User: The target is a GTP-binding protein from Alphaproteobacteria.

Target sequence: MTHIAQHLHDAFPEHSALIATLKIDDAHFQGLAEDFDALDQAIVHAEAGDDPATYERIEAMKKERLALLDTVAAYLAGKV

Starting antibody Fv, each chain numbered sequentially: VH: EVTLKESGPALVKPTQTLTLTCTFSGFFLDFEIKAVGWIRQPPGKALEWLANIEFDDEKSYNPSLKNRLTISKDTSKNQVVLTMTNMDPVDTATYYCARTVVGYFRVWGQGTMVTVSS VL: DIQMTQSPSSLSASVGDRVTITCLASEDINNFLAWYQQKPGKAPKLLIYAASVLRSGVPSRFSGSGSGTDYTLTISSLQPEDFATYYCQQAYTVPLTFGGGTKVEIK

In silico complex, binder last:
Amino acid sequence: MTHIAQHLHDAFPEHSALIATLKIDDAHFQGLAEDFDALDQAIVHAEAGDDPATYERIEAMKKERLALLDTVAAYLAGKV
Amino acid sequence: EVTLKESGPALVKPTQTLTLTCTFSGFFLDFEIKAVGWIRQPPGKALEWLANIEFDDEKSYNPSLKNRLTISKDTSKNQVVLTMTNMDPVDTATYYCARTVVGYFRVWGQGTMVTVSS
Amino acid sequence: DIQMTQSPSSLSASVGDRVTITCLASEDINNFLAWYQQKPGKAPKLLIYAASVLRSGVPSRFSGSGSGTDYTLTISSLQPEDFATYYCQQAYTVPLTFGGGTKVEIK
Repeated sequence: MTHIAQHLHDAFPEHSALIATLKIDDAHFQGLAEDFDALDQAIVHAEAGDDPATYERIEAMKKERLALLDTVAAYLAGKV
Repeated sequence: EVTLKESGPALVKPTQTLTLTCTFSGFFLDFEIKAVGWIRQPPGKALEWLANIEFDDEKSYNPSLKNRLTISKDTSKNQVVLTMTNMDPVDTATYYCARTVVGYFRVWGQGTMVTVSS
Repeated sequence: DIQMTQSPSSLSASVGDRVTITCLASEDINNFLAWYQQKPGKAPKLLIYAASVLRSGVPSRFSGSGSGTDYTLTISSLQPEDFATYYCQQAYTVPLTFGGGTKVEIK
């Protein structure tokens, strides 16, 4: 549930239209969005596997996802 | 978009230390380097992973080379630096830096060829 | 260390052919698998990650499948620009390891 709710639009509902535009028109933002999607998908796949050996790695990935969201927030603020 | 470029010497003598720099460029003001890896490819051969540095500065090294490798980053210069000691002719390869997410290498530099020869 | 065995090491195919490349991991890698395309003199380009997720901008004729230890890259209808060397790579555990590559050549 929570990792599914971490879609970029869900994280920044006030910027939903801007995000949709930047994903098409801004190559730099497209790269950030792709990095976020890759990381989010990796977390989903790892959690679905339910392998205890990956739990510490999943936690590290979630920390990275938070850091990436901070980067996206800073970028969006510069475009408003 | 963010781009990466490798720089360093094209020719190194055996036993010398190789220093390679990966420089990021793009529009993003006050950017911090997130995660970067180094990969090499000997002429006509497969890719070999060398090292990663993560967003939180956690480092990982290929254990077959770990005593020879040091990876670091300088966020003020948007650079990641790899050093490799005691170079040997078998280390002749193209060296790539790449932006990594979860160990997937999403954006690669163009590569720099390093020849190790007397 | 997880060894990645790619097969075939090379193949010849015609434009329009269906091409299948396999990648075998020495232990379960839990879908942490990437596919790269590399053309001569160029850096590798990520095509697929997480075994089956197509990177944005990669043509839909490319697909990835598999699980556990057995993974497959499929090109449904080979195009002239697809003649390249393809590498798989596991991202499950350090050291990150690549397959030996599969060179796809024109017949």

Model: All structures and binding effects here are model predictions, so experiments might show something different.

User: The first trial is light Asn30Gln + Tyr49Val. Asn30 grazes target Ala46 and Gly49, and framework Tyr49 rests on target Ala38. Is this variant predicted to bind more tightly than the start?

Model: No, far less tightly. It has no reliable modelled pose, so contacts cannot show which mutation is responsible. The start remains the template, the best design so far.

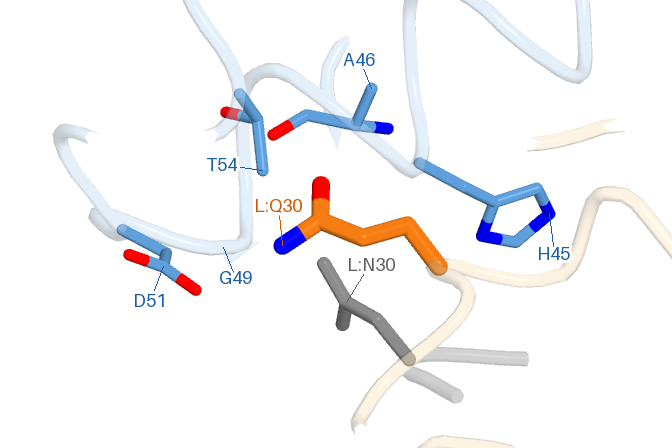
Light Asn30Gln is shown with the old side chain gray, the new one orange, and target residues including Ala46 and Gly49 blue. Dashes in these pictures mark polar contacts in a single prediction; the discussion ignores those that don't recur across predictions.

User: In heavy CDR-H1, Phe28 lies against target His28 and Tyr75, while Leu29 has no stable contact. Say whether Phe28Gly + Leu29Asn raises predicted binding.

Model: It does, and the pair enters the template. Neither new residue holds the target steadily, but heavy Phe27 now meets target His28. The loop may settle differently, though neither mutation can be credited alone.

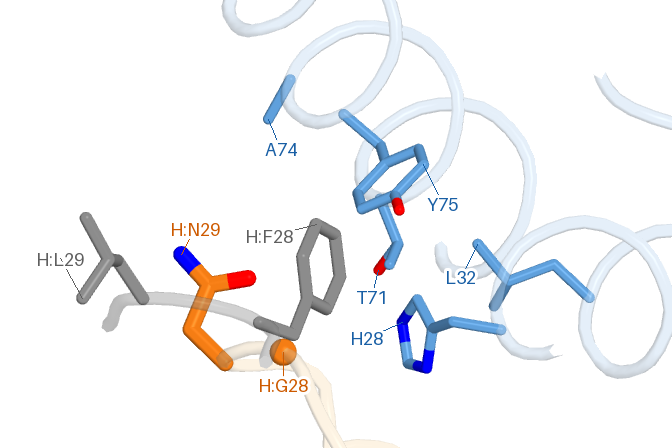
Heavy Phe28Gly + Leu29Asn is shown with target His28, Thr71 and Tyr75.

User: I need a binder at least as good as the template. Does heavy Gly28Asn, replacing that contact-free glycine, clear the bar?

Model: Yes, it roughly matches it in the predictions. Asn28 only brushes target His28 and Tyr75, probably too lightly to matter. The template keeps glycine.

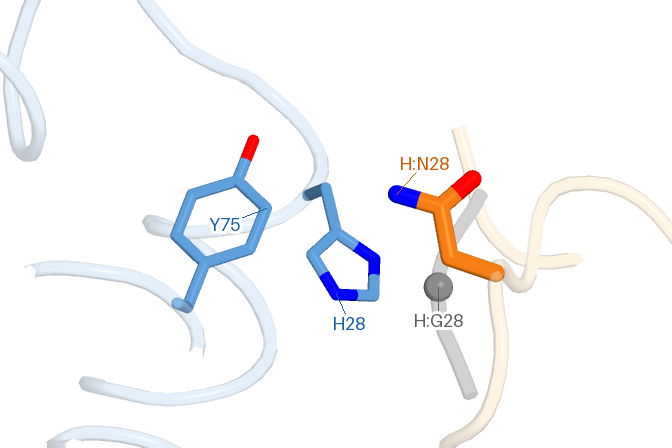
Heavy Gly28Asn is shown with target His28 and Tyr75.

User: Heavy Arg106 in CDR-H3 forms salt bridges with target Glu34 and Asp35. How would you characterise the impact of Arg106Lys on the bound state?

Model: The modelled bound state is stabilised, and Lys106 joins the template. It keeps the salt bridges, packs against target Glu34 and hydrogen-bonds to the backbone of target Gly31. Its smaller charged group may fit this acidic patch better.

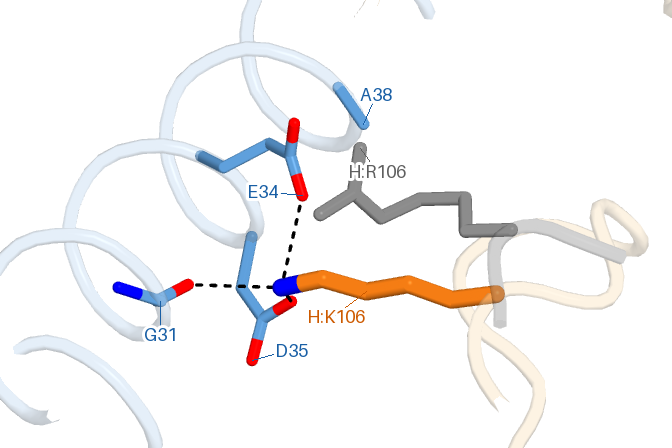
Heavy Arg106Lys appears beside target Gly31, Glu34 and Asp35.

User: Heavy Lys106Tyr replaces that salt-bridging lysine. Does it bind more tightly than the template?

Model: No, it is predicted to bind less tightly, so lysine stays. Tyr106 still touches target Glu34, but its salt bridges and backbone hydrogen bond are gone and the pose shifts. A neutral ring seems a poor substitute for positive charge here.

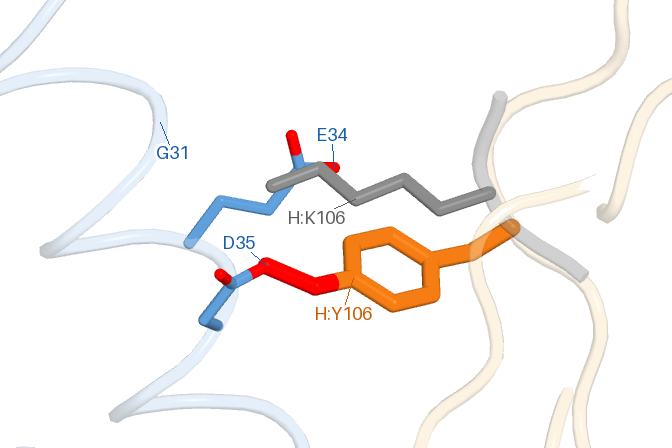
Heavy Lys106Tyr appears beside target Gly31, Glu34 and Asp35.

User: Light Tyr49 now contacts target Glu34 and Ala38 and hydrogen-bonds to Asp37. Light Arg55 in CDR-L2 pairs with target Glu34. Say whether Tyr49Asn + Arg55Thr raises binding.

Model: It doesn't; it lowers predicted binding and is dropped. Neither shorter side chain keeps a steady contact. Lost packing and lost charge pairing could each contribute.

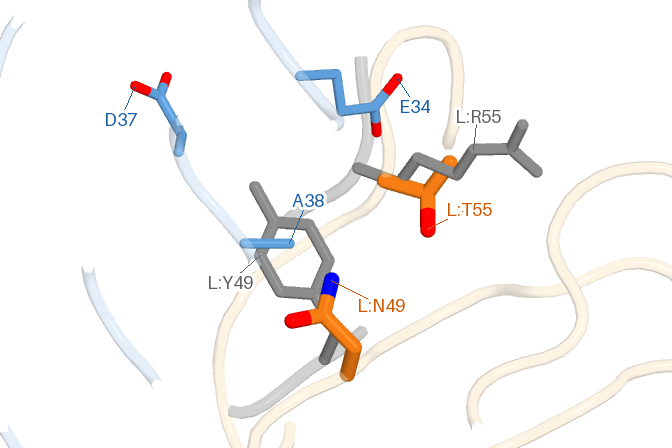
Light Tyr49Asn + Arg55Thr is drawn with target Glu34, Asp37 and Ala38.

User: Heavy Val101 in CDR-H3 sits against target Asp35. Is Val101Trp at least as good as the template?

Model: No, it is predicted to fall far short, so valine stays. Trp101 hydrogen-bonds to target Asp35 and reaches Ala38, but heavy Lys106 loses its packing on target Glu34, and light Tyr49 its bond to target Asp37. The bulky indole probably disturbs its neighbours.

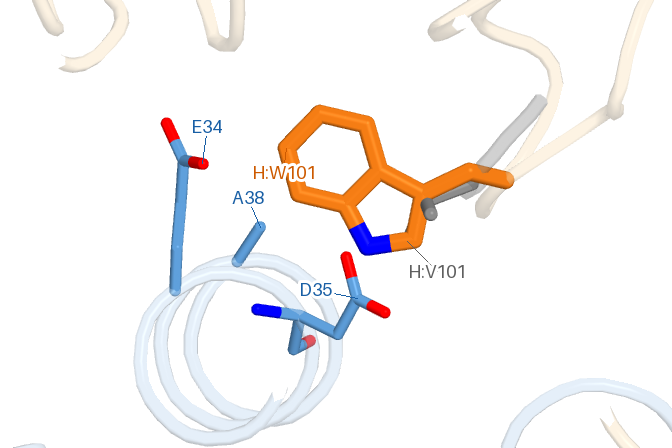
Heavy Val101Trp is drawn with target Glu34, Asp35 and Ala38.

User: Heavy Lys106 bridges target Glu34 and Asp35, and the backbone of light Ala91 in CDR-L3 bonds to target Arg57. What does heavy Lys106Asn + light Ala91Glu do to the bound state?

Model: It is strongly destabilised in the predictions, and the template stands. No dependable pose emerges, so lost positive charge and crowding by the glutamate are only possible explanations.

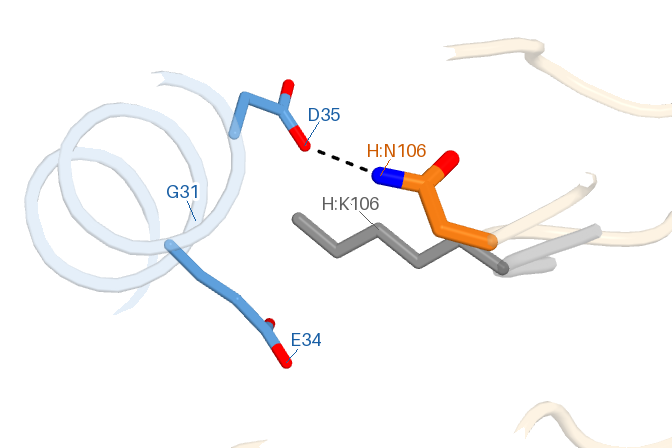
Heavy Lys106Asn is shown with target Gly31, Glu34 and Asp35.

User: Heavy Phe27 touches target His28, and light Phe32 in CDR-L1 covers target Ala42 and Ala46. Light Tyr92 in CDR-L3 contacts target Asp51, Thr54 and Arg57. Does heavy Phe27Tyr + light Phe32Glu + light Tyr92Asp bind more tightly?

Model: No, predicted binding is much weaker, and none is kept. Tyr27 adds target Tyr75 and Glu32 forms a salt bridge with target Arg57, but Asp92 only skims that arginine, and heavy Val102 loses its backbone bond to it. The new charge pair apparently cannot replace the aromatic packing.

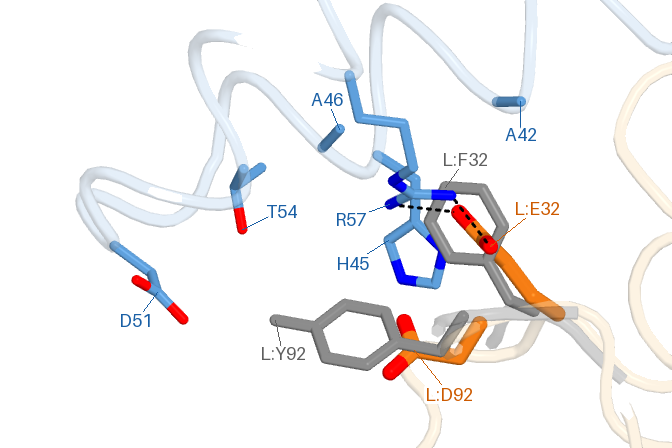
Light Phe32Glu + Tyr92Asp appears with target Ala42, Ala46, Thr54 and Arg57.

User: Heavy Phe31 in CDR-H1 makes no lasting target contact. Say whether Phe31Tyr raises binding.

Model: It does in the predictions, and the template takes it. Tyr31 hydrogen-bonds to target Glu64 and packs against it, Asp35, Leu68 and Thr71. Heavy Glu54 also no longer sits close to the like-charged target Glu64. The added hydroxyl plausibly anchors the ring.

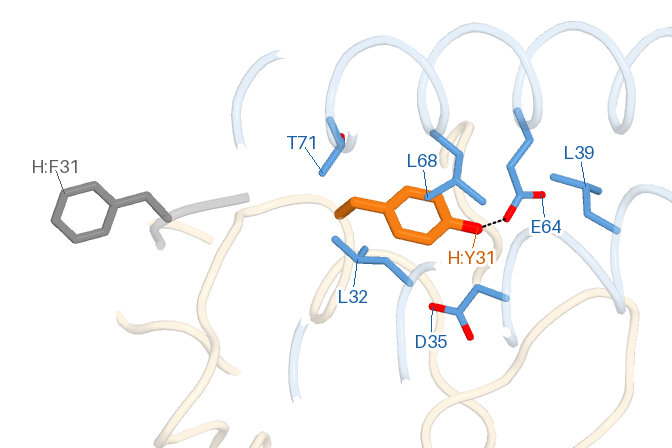
Heavy Phe31Tyr is shown near target Asp35, Glu64, Leu68 and Thr71, with the old binder laid onto the new pose.

User: Light Ser56 in CDR-L2 makes a backbone hydrogen bond to target Glu34. Does Ser56Asp at least equal the template?

Model: Yes, computed binding is about level, though serine is retained. Asp56 makes only glancing contact with target Glu34, suggesting that the bond contributes little.

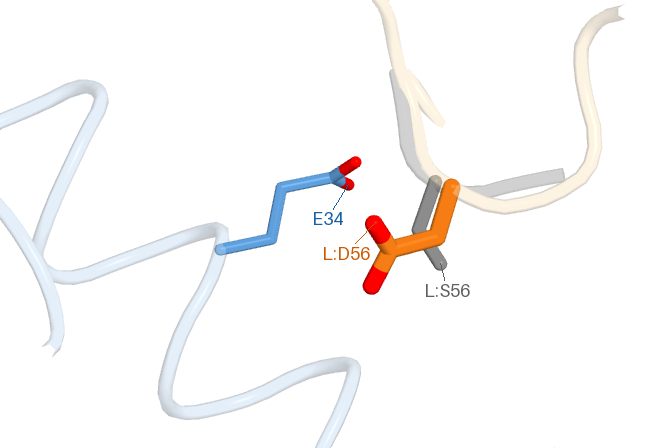
Light Ser56Asp is drawn with target Glu34.

User: Light Tyr49 lies across target Glu34, Asp37 and Ala38, hydrogen-bonding to Asp37. How does Tyr49Ser affect the bound state?

Model: The modelled complex is greatly destabilised, so tyrosine stays. Ser49 has no steady contact, and heavy Lys106 loses its bond to target Gly31 and its packing on Glu34. Serine keeps a hydroxyl but presumably lacks the ring's reach and surface.

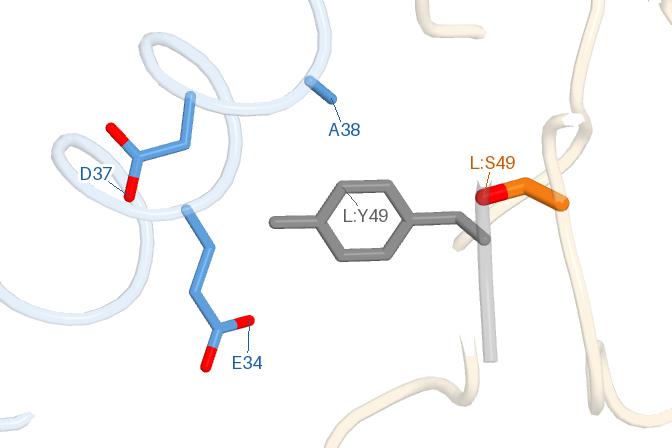
Light Tyr49Ser appears beside target Glu34, Asp37 and Ala38.

User: Light Asn31 in CDR-L1 touches target His45, light Phe32 meets target Ala42, His45 and Arg57, and light Tyr49 sits as before. Does Asn31Tyr + Phe32Tyr + Tyr49Ala bind more tightly?

Model: No, far less tightly by prediction, leaving the template unchanged. Tyr31 still touches target His45, and Tyr32 bonds to the backbone of target Ala42. Ala49 loses contact, however, and light Arg55 lets go of target Glu34. Removing Tyr49 is a likely cause, although this trial does not isolate it.

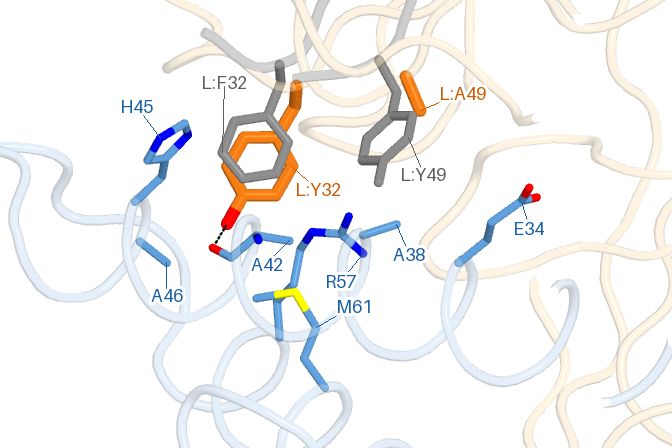
Light Phe32Tyr + Tyr49Ala is shown with target Glu34, Ala38, Ala42 and His45.

User: Heavy Arg99 in CDR-H3 forms a salt bridge with target Asp35. Say whether Arg99Asn raises binding.

Model: It doesn't; predicted binding drops sharply, so arginine remains. Short, neutral Asn99 holds no target residue, and heavy Tyr31 loses its bond to target Glu64. The salt bridge may also help position CDR-H1.

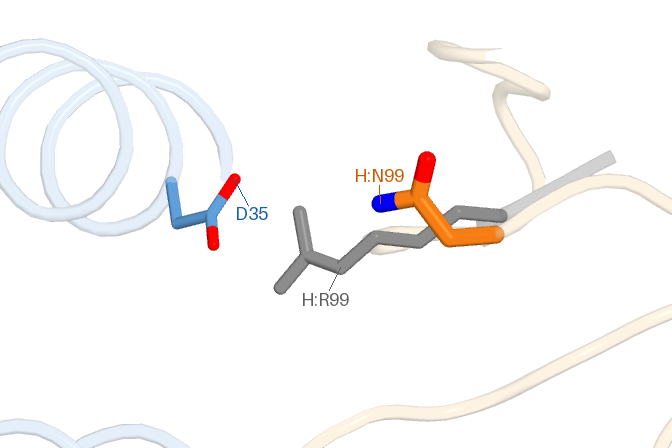
Heavy Arg99Asn is drawn with target Asp35.

User: Light Tyr49Arg replaces the ring lying on target Glu34, Asp37 and Ala38. Does it clear the bar set by the template?

Model: No, it is predicted to fall well short and is set aside. Arg49 touches target Ala38 and hydrogen-bonds to Gln41, but pairs with neither nearby acid. Tyrosine's shape and hydroxyl seem to matter more here than opposite charge.

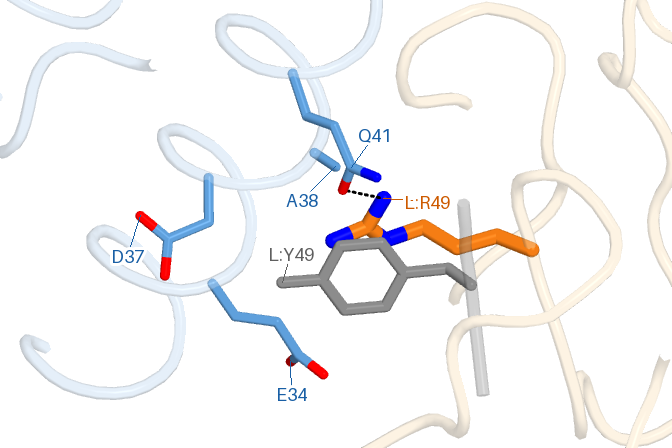
Light Tyr49Arg appears with target Glu34, Asp37, Ala38 and Gln41.

User: In heavy CDR-H1, Gly28 grazes target His28 and Val36 has no stable contact. Light Tyr92 bonds to target Asp51 and Arg57 and rests on Thr54. How would you characterise the impact of heavy Gly28Phe + heavy Val36Ala + light Tyr92Trp?

Model: The bound state is predicted to be stabilised, and all three are kept. Phe28 spreads over target His28, Thr71, Ala74 and Tyr75, while Ala36 makes no steady contact. Trp92 gives up target Asp51, adds Ala46, and keeps Thr54 and the backbone bond to Arg57. Heavy Asn29 now bonds to target Thr71, and heavy Glu32 meets target His28 and Leu32. Broader aromatic packing may explain the gain, but the mutations cannot be separated.

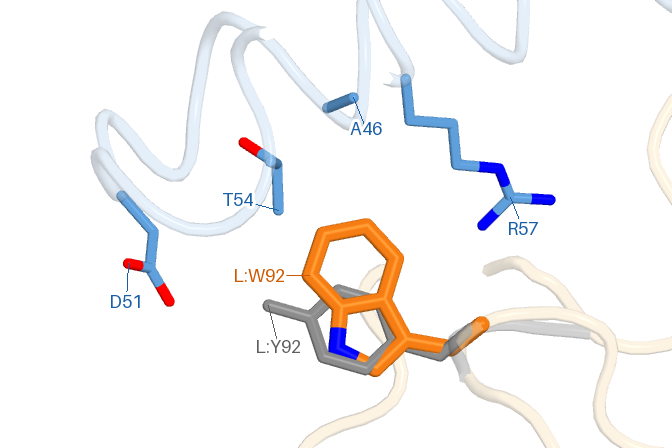
Light Tyr92Trp is shown with target Ala46, Asp51, Thr54 and Arg57.

User: Which design ranks highest overall?

Model: That variant, predicted to bind far better than the start. It differs by heavy Leu29Asn + Phe31Tyr + Val36Ala + Arg106Lys and light Tyr92Trp, with heavy position 28 back to phenylalanine.

Its sequence: VH: EVTLKESGPALVKPTQTLTLTCTFSGFFNDYEIKAAGWIRQPPGKALEWLANIEFDDEKSYNPSLKNRLTISKDTSKNQVVLTMTNMDPVDTATYYCARTVVGYFKVWGQGTMVTVSS VL: DIQMTQSPSSLSASVGDRVTITCLASEDINNFLAWYQQKPGKAPKLLIYAASVLRSGVPSRFSGSGSGTDYTLTISSLQPEDFATYYCQQAWTVPLTFGGGTKVEIK

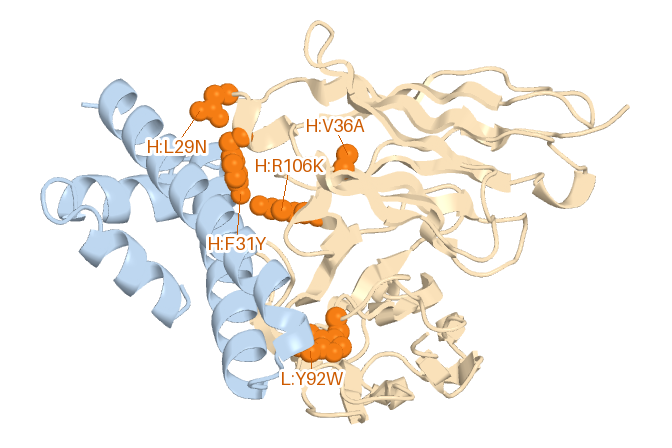
The final complex is shown with the target pale blue, the binder pale orange, and side chains that differ from the start as orange spheres.

User: What does this target want from a binder?

Model: The predictions favor positive charge facing target Glu34 and Asp35: arginine at heavy 99, lysine at heavy 106 and possibly arginine at light 55. They favor tyrosines that both pack and hydrogen-bond, at light 49 against target Asp37 and at heavy 31 against target Glu64. Heavy 101 suits compact valine.

Aromatic rings at heavy 28, light 32 and light 92 cover the target's helices, though their support comes from combined mutations. Backbone bonds from heavy Val102 and light Ala91 and Trp92 hold target Arg57.

The predictions argue against replacing light Tyr49, neutralising heavy 99 or 106, putting tryptophan's bulk at heavy 101, or trading the rings at light 32 and 92 together for acids.